Binding a methyltransferase domain protein from Acinetobacter

The site on this Acinetobacter methyltransferase domain-containing protein mixes aromatic and aliphatic side chains with charged and polar ones. A binder must cover the oily surface while compensating any polar group it takes out of water. The structures and binding effects described here are predictions, not measurements.

Target sequence: MSQIFAELTQDQPHRPILEFALQYVDSSLPRVVIDCGCGAGNEAAFLLKHDYLVYAFDPSEAAQLACQHRFKNHPKFFFSNHIFEDYSYPSASIIVALFSLFFCAPSQIDHVFAKMKHALPQGGILLIQLLGQDDPWLSKQSQTMKGFNRQQIEQLFIEDYEILLNQETRTEHPNAYGKMKFWNFHTLILKKI

Starting binder: MDREMFRDLLSMYLYMWYAEFKRLYSEFVRRNPGSRREFSRTFRIYERRYIRQRRRIRRRLRR

In silico complex, binder last:
Amino acid sequence: MSQIFAELTQDQPHRPILEFALQYVDSSLPRVVIDCGCGAGNEAAFLLKHDYLVYAFDPSEAAQLACQHRFKNHPKFFFSNHIFEDYSYPSASIIVALFSLFFCAPSQIDHVFAKMKHALPQGGILLIQLLGQDDPWLSKQSQTMKGFNRQQIEQLFIEDYEILLNQETRTEHPNAYGKMKFWNFHTLILKKI
Amino acid sequence: MDREMFRDLLSMYLYMWYAEFKRLYSEFVRRNPGSRREFSRTFRIYERRYIRQRRRIRRRLRR
Repeated sequence: MSQIFAELTQDQPHRPILEFALQYVDSSLPRVVIDCGCGAGNEAAFLLKHDYLVYAFDPSEAAQLACQHRFKNHPKFFFSNHIFEDYSYPSASIIVALFSLFFCAPSQIDHVFAKMKHALPQGGILLIQLLGQDDPWLSKQSQTMKGFNRQQIEQLFIEDYEILLNQETRTEHPNAYGKMKFWNFHTLILKKI
Repeated sequence: MDREMFRDLLSMYLYMWYAEFKRLYSEFVRRNPGSRREFSRTFRIYERRYIRQRRRIRRRLRR
């Protein structure tokens, strides 16, 4: 994530899907969240305000600097400069990966899923987004990105998770210069059973 | 990430949080009818931020 991206996104609120997913977290579980690919810390800021302990990671120096400035010595915020593949996932009640798993290496993503699943207790929540198989980014980035369809997602989680949300986005949206891009991705809320 | 992918990602990232609120809005209001005005106010805040940020992005990237 570049310094320009962090600069342009840091004034945004947390994503509303986070509040929706938090409604499903068992209140008896510890208030601990992992924010995967945390960027400028928009989700972390909301979580800290609501008394969550936040373990955040992002490989970008810009994210590290933005979070250091924003949170300074906040006693419940812990940042690591890591990618998904290298992070040591602590036990957590919810794991959040919004717009970040698209960039996980295809050869490693199944191992990343396994680590996330292991870090969650029974009743824990996984809030993630995965790139869809019809997204045109795959034609440019087929060696560095993996797309998923609904059947693959269900097979990944059917044994040990209740699928609370599997929302597939299929839409065209202009980029910053007005050029239209077709988007295909999945937003998932999963509860460990 | 190339320049086009970066611009795609940034625009969709900024769009998604207000789009998510819009999509979730009817479910929240159906379950919480007394909160309709607060949800509508929050949606307008997100929409104004999206419009403002799109303008800011265009200015920043032209430099």

The binder has 63 residues and two helices, the first making most of the contacts. Each variant is compared with the parent sequence, the best design up to that point. All mutations are in the binder.

With D8E, Y13Q and L24K, predicted binding goes up. E8 keeps the hydrogen bond to target W137 but loses that to N175. Q13 retains the tyrosine's contacts with target F5 and F99, while K24 trades nonpolar contacts for a salt bridge to target E19. The new charge pair may help, although the effects cannot be separated. This variant becomes the parent.

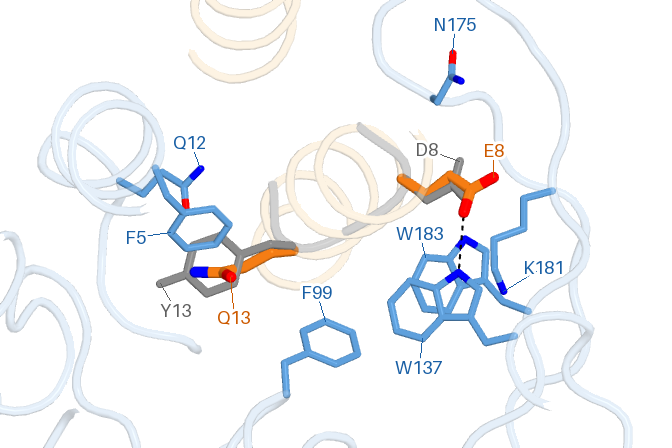
D8E and Y13Q near target F5, F99 and W137, with old side chains gray, new ones orange and target residues blue. Each close-up shows one of several predicted models, with close polar atoms joined by dashes; the discussion ignores those that don't recur across predictions.

Carrying L9I, L10K and K24Y, the binder is expected to bind less readily. Positions 9 and 10 both lose touch with target F5, and Y24 exchanges the salt bridge for nonpolar contacts. Poorer coverage of F5 is one plausible cause, and the parent is retained.

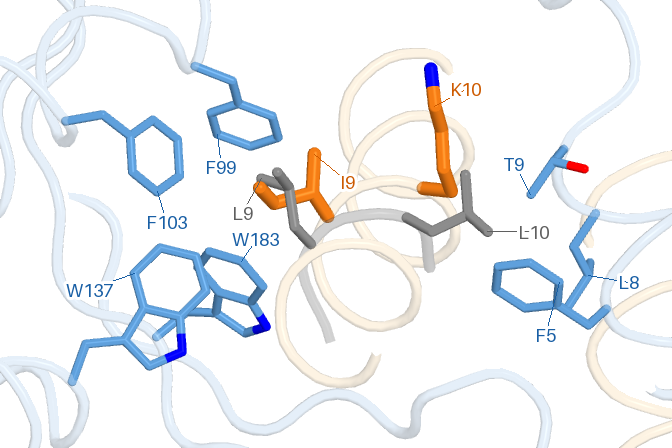
L9I and L10K near target F5, L8 and F103.

Judged against the parent, R58S confers essentially no change in predicted binding and is not kept. Serine, like arginine, hydrogen-bonds to the backbone of target A176, so the long, charged side chain appears dispensable.

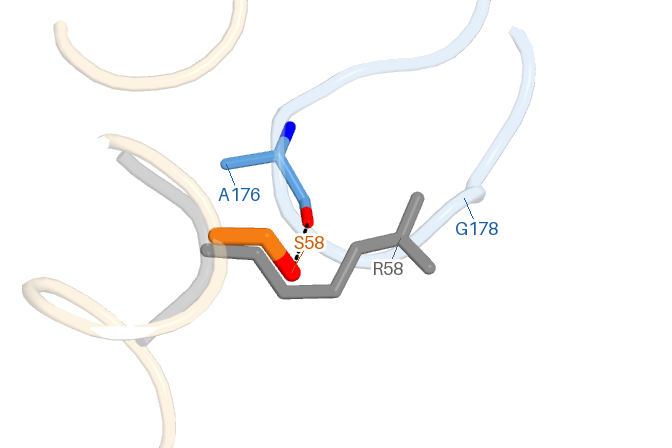
R58S beside target A176 and G178.

The Q53R variant, modelled with the target, seems no different as a binder and is set aside. Glutamine only grazes target L8 and D11, whereas arginine rests against Q12, to no evident benefit.

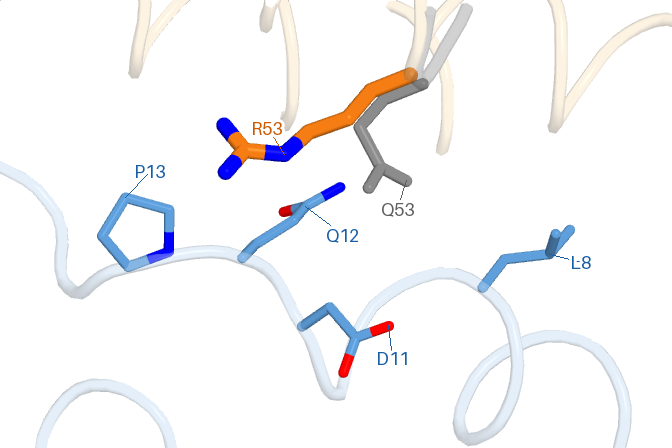
Q53R near target L8, D11 and Q12.

For Y15H, predicted affinity is maintained, and the parent stands. Either ring lies against target H173, which suggests that the smaller one suffices.

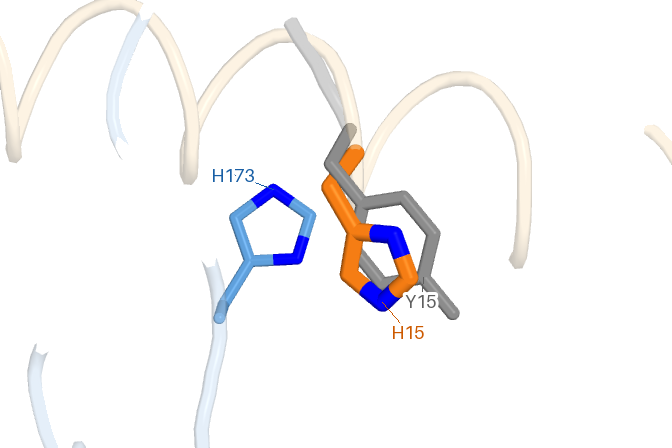
Y15H beside target H173.

With M16Q, computed binding goes up. Glutamine preserves methionine's contacts with target R15, F99 and F185 and adds hydrogen bonds to R15 and Q129. An amide of similar length probably suits this spot because it fills the space while satisfying polar neighbours. The mutation joins the parent sequence.

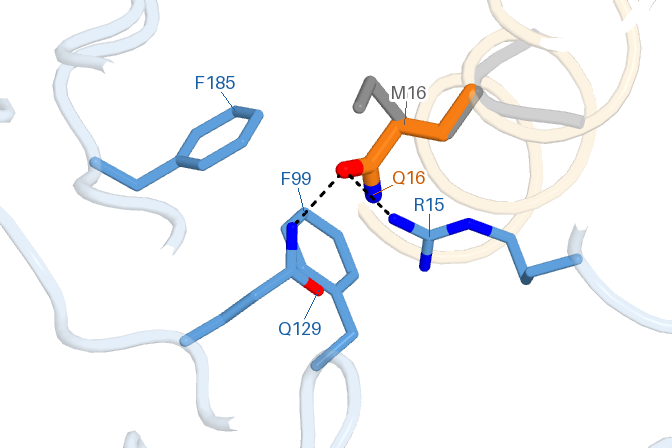
M16Q among target R15, F99, Q129 and F185.

Given F6L and R7A, the binder is predicted to bind more readily. L6 still meets target I4 and F5, though no longer the target's M1, and A7 touches target N175 as well as Y177. Smaller side chains may let the helix settle more comfortably, but neither mutation is tested alone. Both are carried forward.

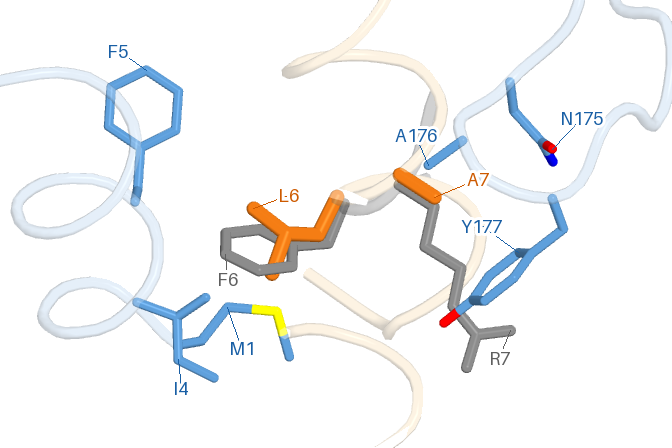
F6L and R7A near target I4, F5, N175 and Y177.

Relative to this parent, L14M and Y15W confer diminished binding in the model and are dropped. Methionine only brushes target Q12, against which leucine sat, while tryptophan keeps the contact with H173. The looser fit at 14 or the extra bulk at 15 could be responsible.

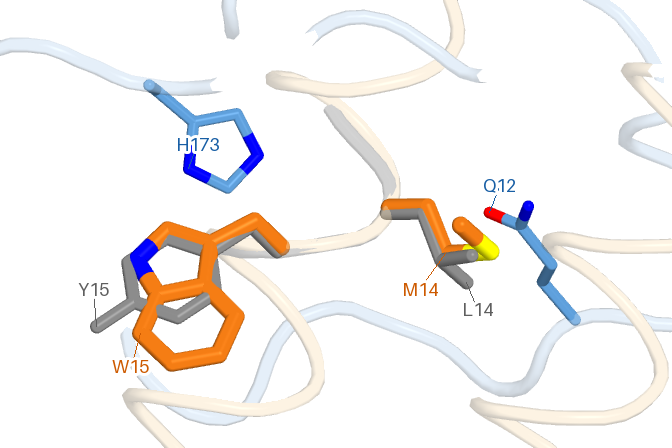
L14M and Y15W with target Q12 and H173.

The variant with W17Y and E20L, modelled in the complex, appears a much weaker binder and is discarded. Y17 keeps the tryptophan's partners and adds a hydrogen bond to the target P13 backbone. Leucine, however, cannot reproduce the salt bridge from E20 to target R15 or its hydrogen bond to the I17 backbone. Binder Q16 also loses R15, so disruption of this polar network is a likely explanation.

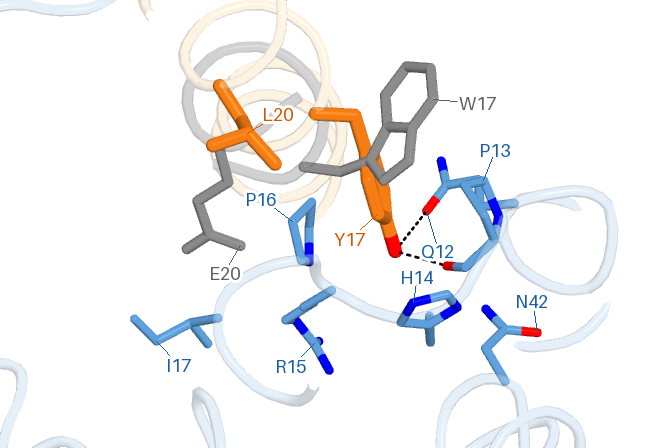
W17Y and E20L near target P13, R15, P16 and I17.

For F39V, R49L and R58K, predicted affinity holds about level, and the parent stays. Neither residue at 39 engages the target consistently. L49 keeps the contact with target P13 but gives up a hydrogen bond to the D11 backbone, while K58 adds contact with target Y177. These changes may be minor or may cancel.

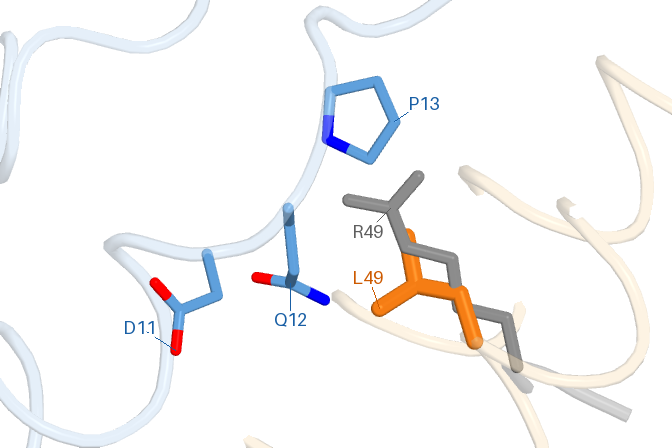
R49L near target D11, Q12 and P13.

With R58Q, computed binding stays put, so the mutation is not adopted. Glutamine lies against target A176 as arginine does, again suggesting that this position needs no charge.

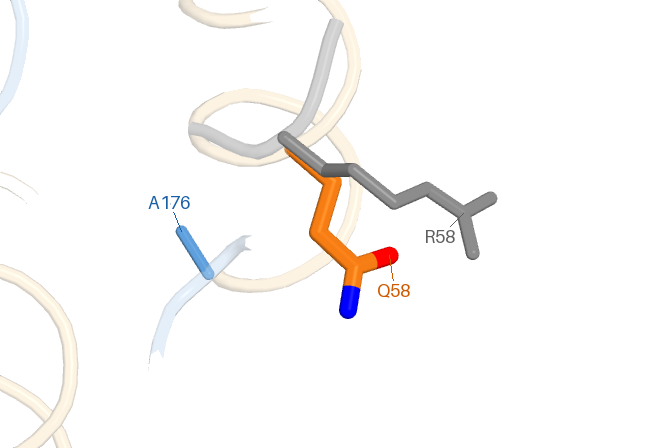
R58Q beside target A176.

Bearing R3I and M12N, the binder is expected to bind far less readily. Position 3 is marginal to the interface in both forms. M12 reaches target F99, H173, W183 and F185, whereas the shorter asparagine gains a hydrogen bond to H173 but loses F185. Binder Q16 also loses its bonds to target R15 and Q129. A short amide probably fills this aromatic pocket poorly, and the parent is retained.

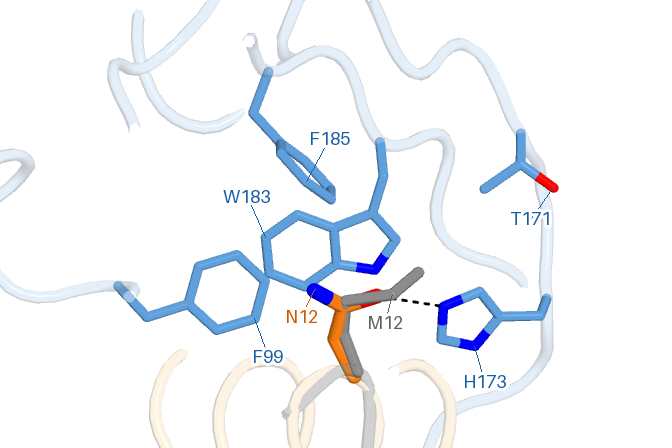
M12N among target F99, H173, W183 and F185.

Against the parent, R3L, E8K and R56I confer greatly diminished predicted binding and are rejected. Position 3 remains peripheral. K8 loses the hydrogen bond to target W137 and places a positive charge beside target K181. I56 abandons arginine's salt bridge to target D11, its hydrogen bond to the E7 backbone and its contact with L8. Either loss could be costly.

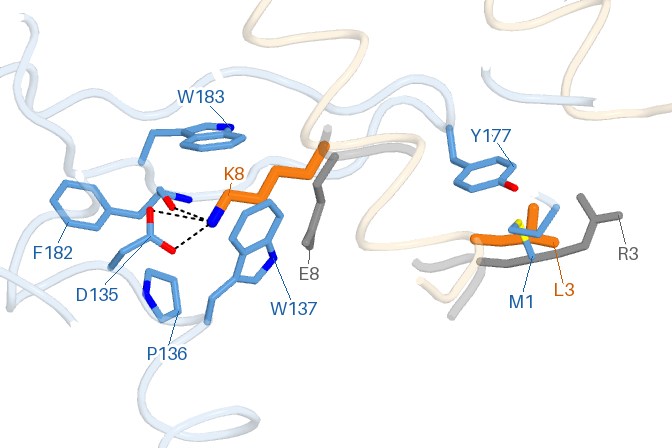
E8K and R3L with target W137, Y177 and W183.

The L10Q and L14Y variant, as modelled, seems a far weaker binder and is not kept. The leucines cover target F5, L8 and Q12, but neither replacement makes a lasting contact. The binder moves on the target, and its L6 and L9 also leave F5, suggesting that one or both original leucines help seat the helix.

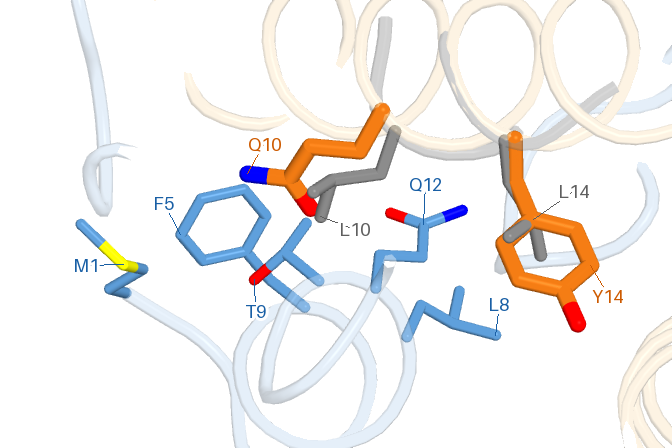
L10Q and L14Y near target F5, L8 and Q12.

For M1F, M5A and L14Y, predicted affinity worsens sharply, and the parent stands. The new phenylalanine touches target W137 as well as F103, and Y14 here reaches target Q12. A5 still meets target W137 but exchanges Q141 for K140, which loses its salt bridge to binder E4. Alanine may leave space unfilled, though the contacts do not clearly explain so large a drop.

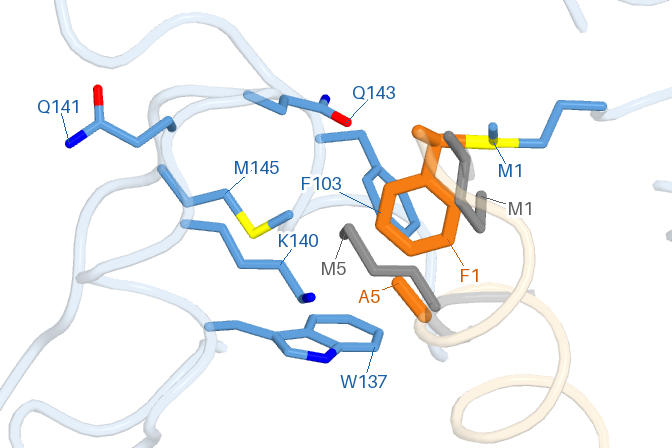
M1F and M5A near target F103, W137, K140 and Q141.

With D2E, L9I and L14K, computed binding goes down steeply, and the variant is discarded. Position 2 has no stable partner either way. K14 gains a hydrogen bond to target Q12, but I9 loses target F5 and F103. Isoleucine, branched close to the backbone, may be the wrong shape to span these rings, although it is never tested alone.

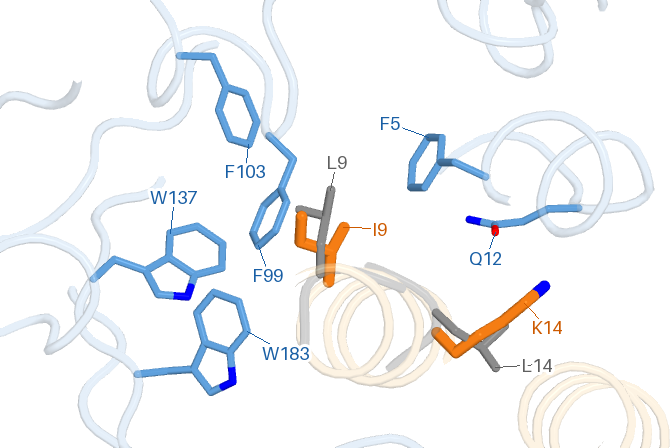
L9I and L14K near target F5, Q12 and F103.

The best design overall carries F6L, R7A, D8E, Y13Q, M16Q and L24K. Its interface is modelled with confidence, and it is predicted to bind far better than the starting binder.

Final binder: MDREMLAELLSMQLYQWYAEFKRKYSEFVRRNPGSRREFSRTFRIYERRYIRQRRRIRRRLRR

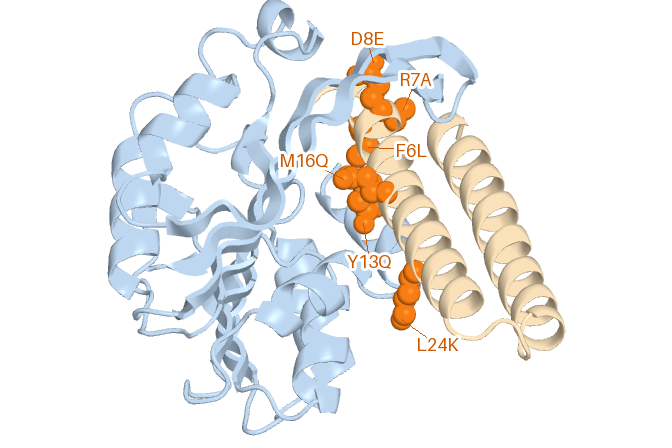
The final complex, with the target pale blue, the binder pale orange and side chains that differ from the start as orange spheres.

The predictions favor a nonpolar face on the first helix, with leucines at 6, 9 and 10 around target F5, methionine at 5 against target W137, and methionine at 12 in the aromatic pocket. They also favor leucine at 14, since every variant replacing it fares worse, albeit always alongside other mutations.

Around this core they favor polar groups with matching partners. The clearest case is glutamine at 16, bonding to target R15 and Q129. Evidence from combined mutations supports glutamate at 8 by target W137 and K181, glutamate at 20 for target R15, lysine at 24 for target E19 and arginine at 56 for target D11. Positions 53 and 58 tolerate the replacements tried, and 15 accepts tyrosine or histidine. The changes to avoid appear to be shortening or reshaping the core side chains, even in return for a hydrogen bond, and removing or reversing charges that complement the target.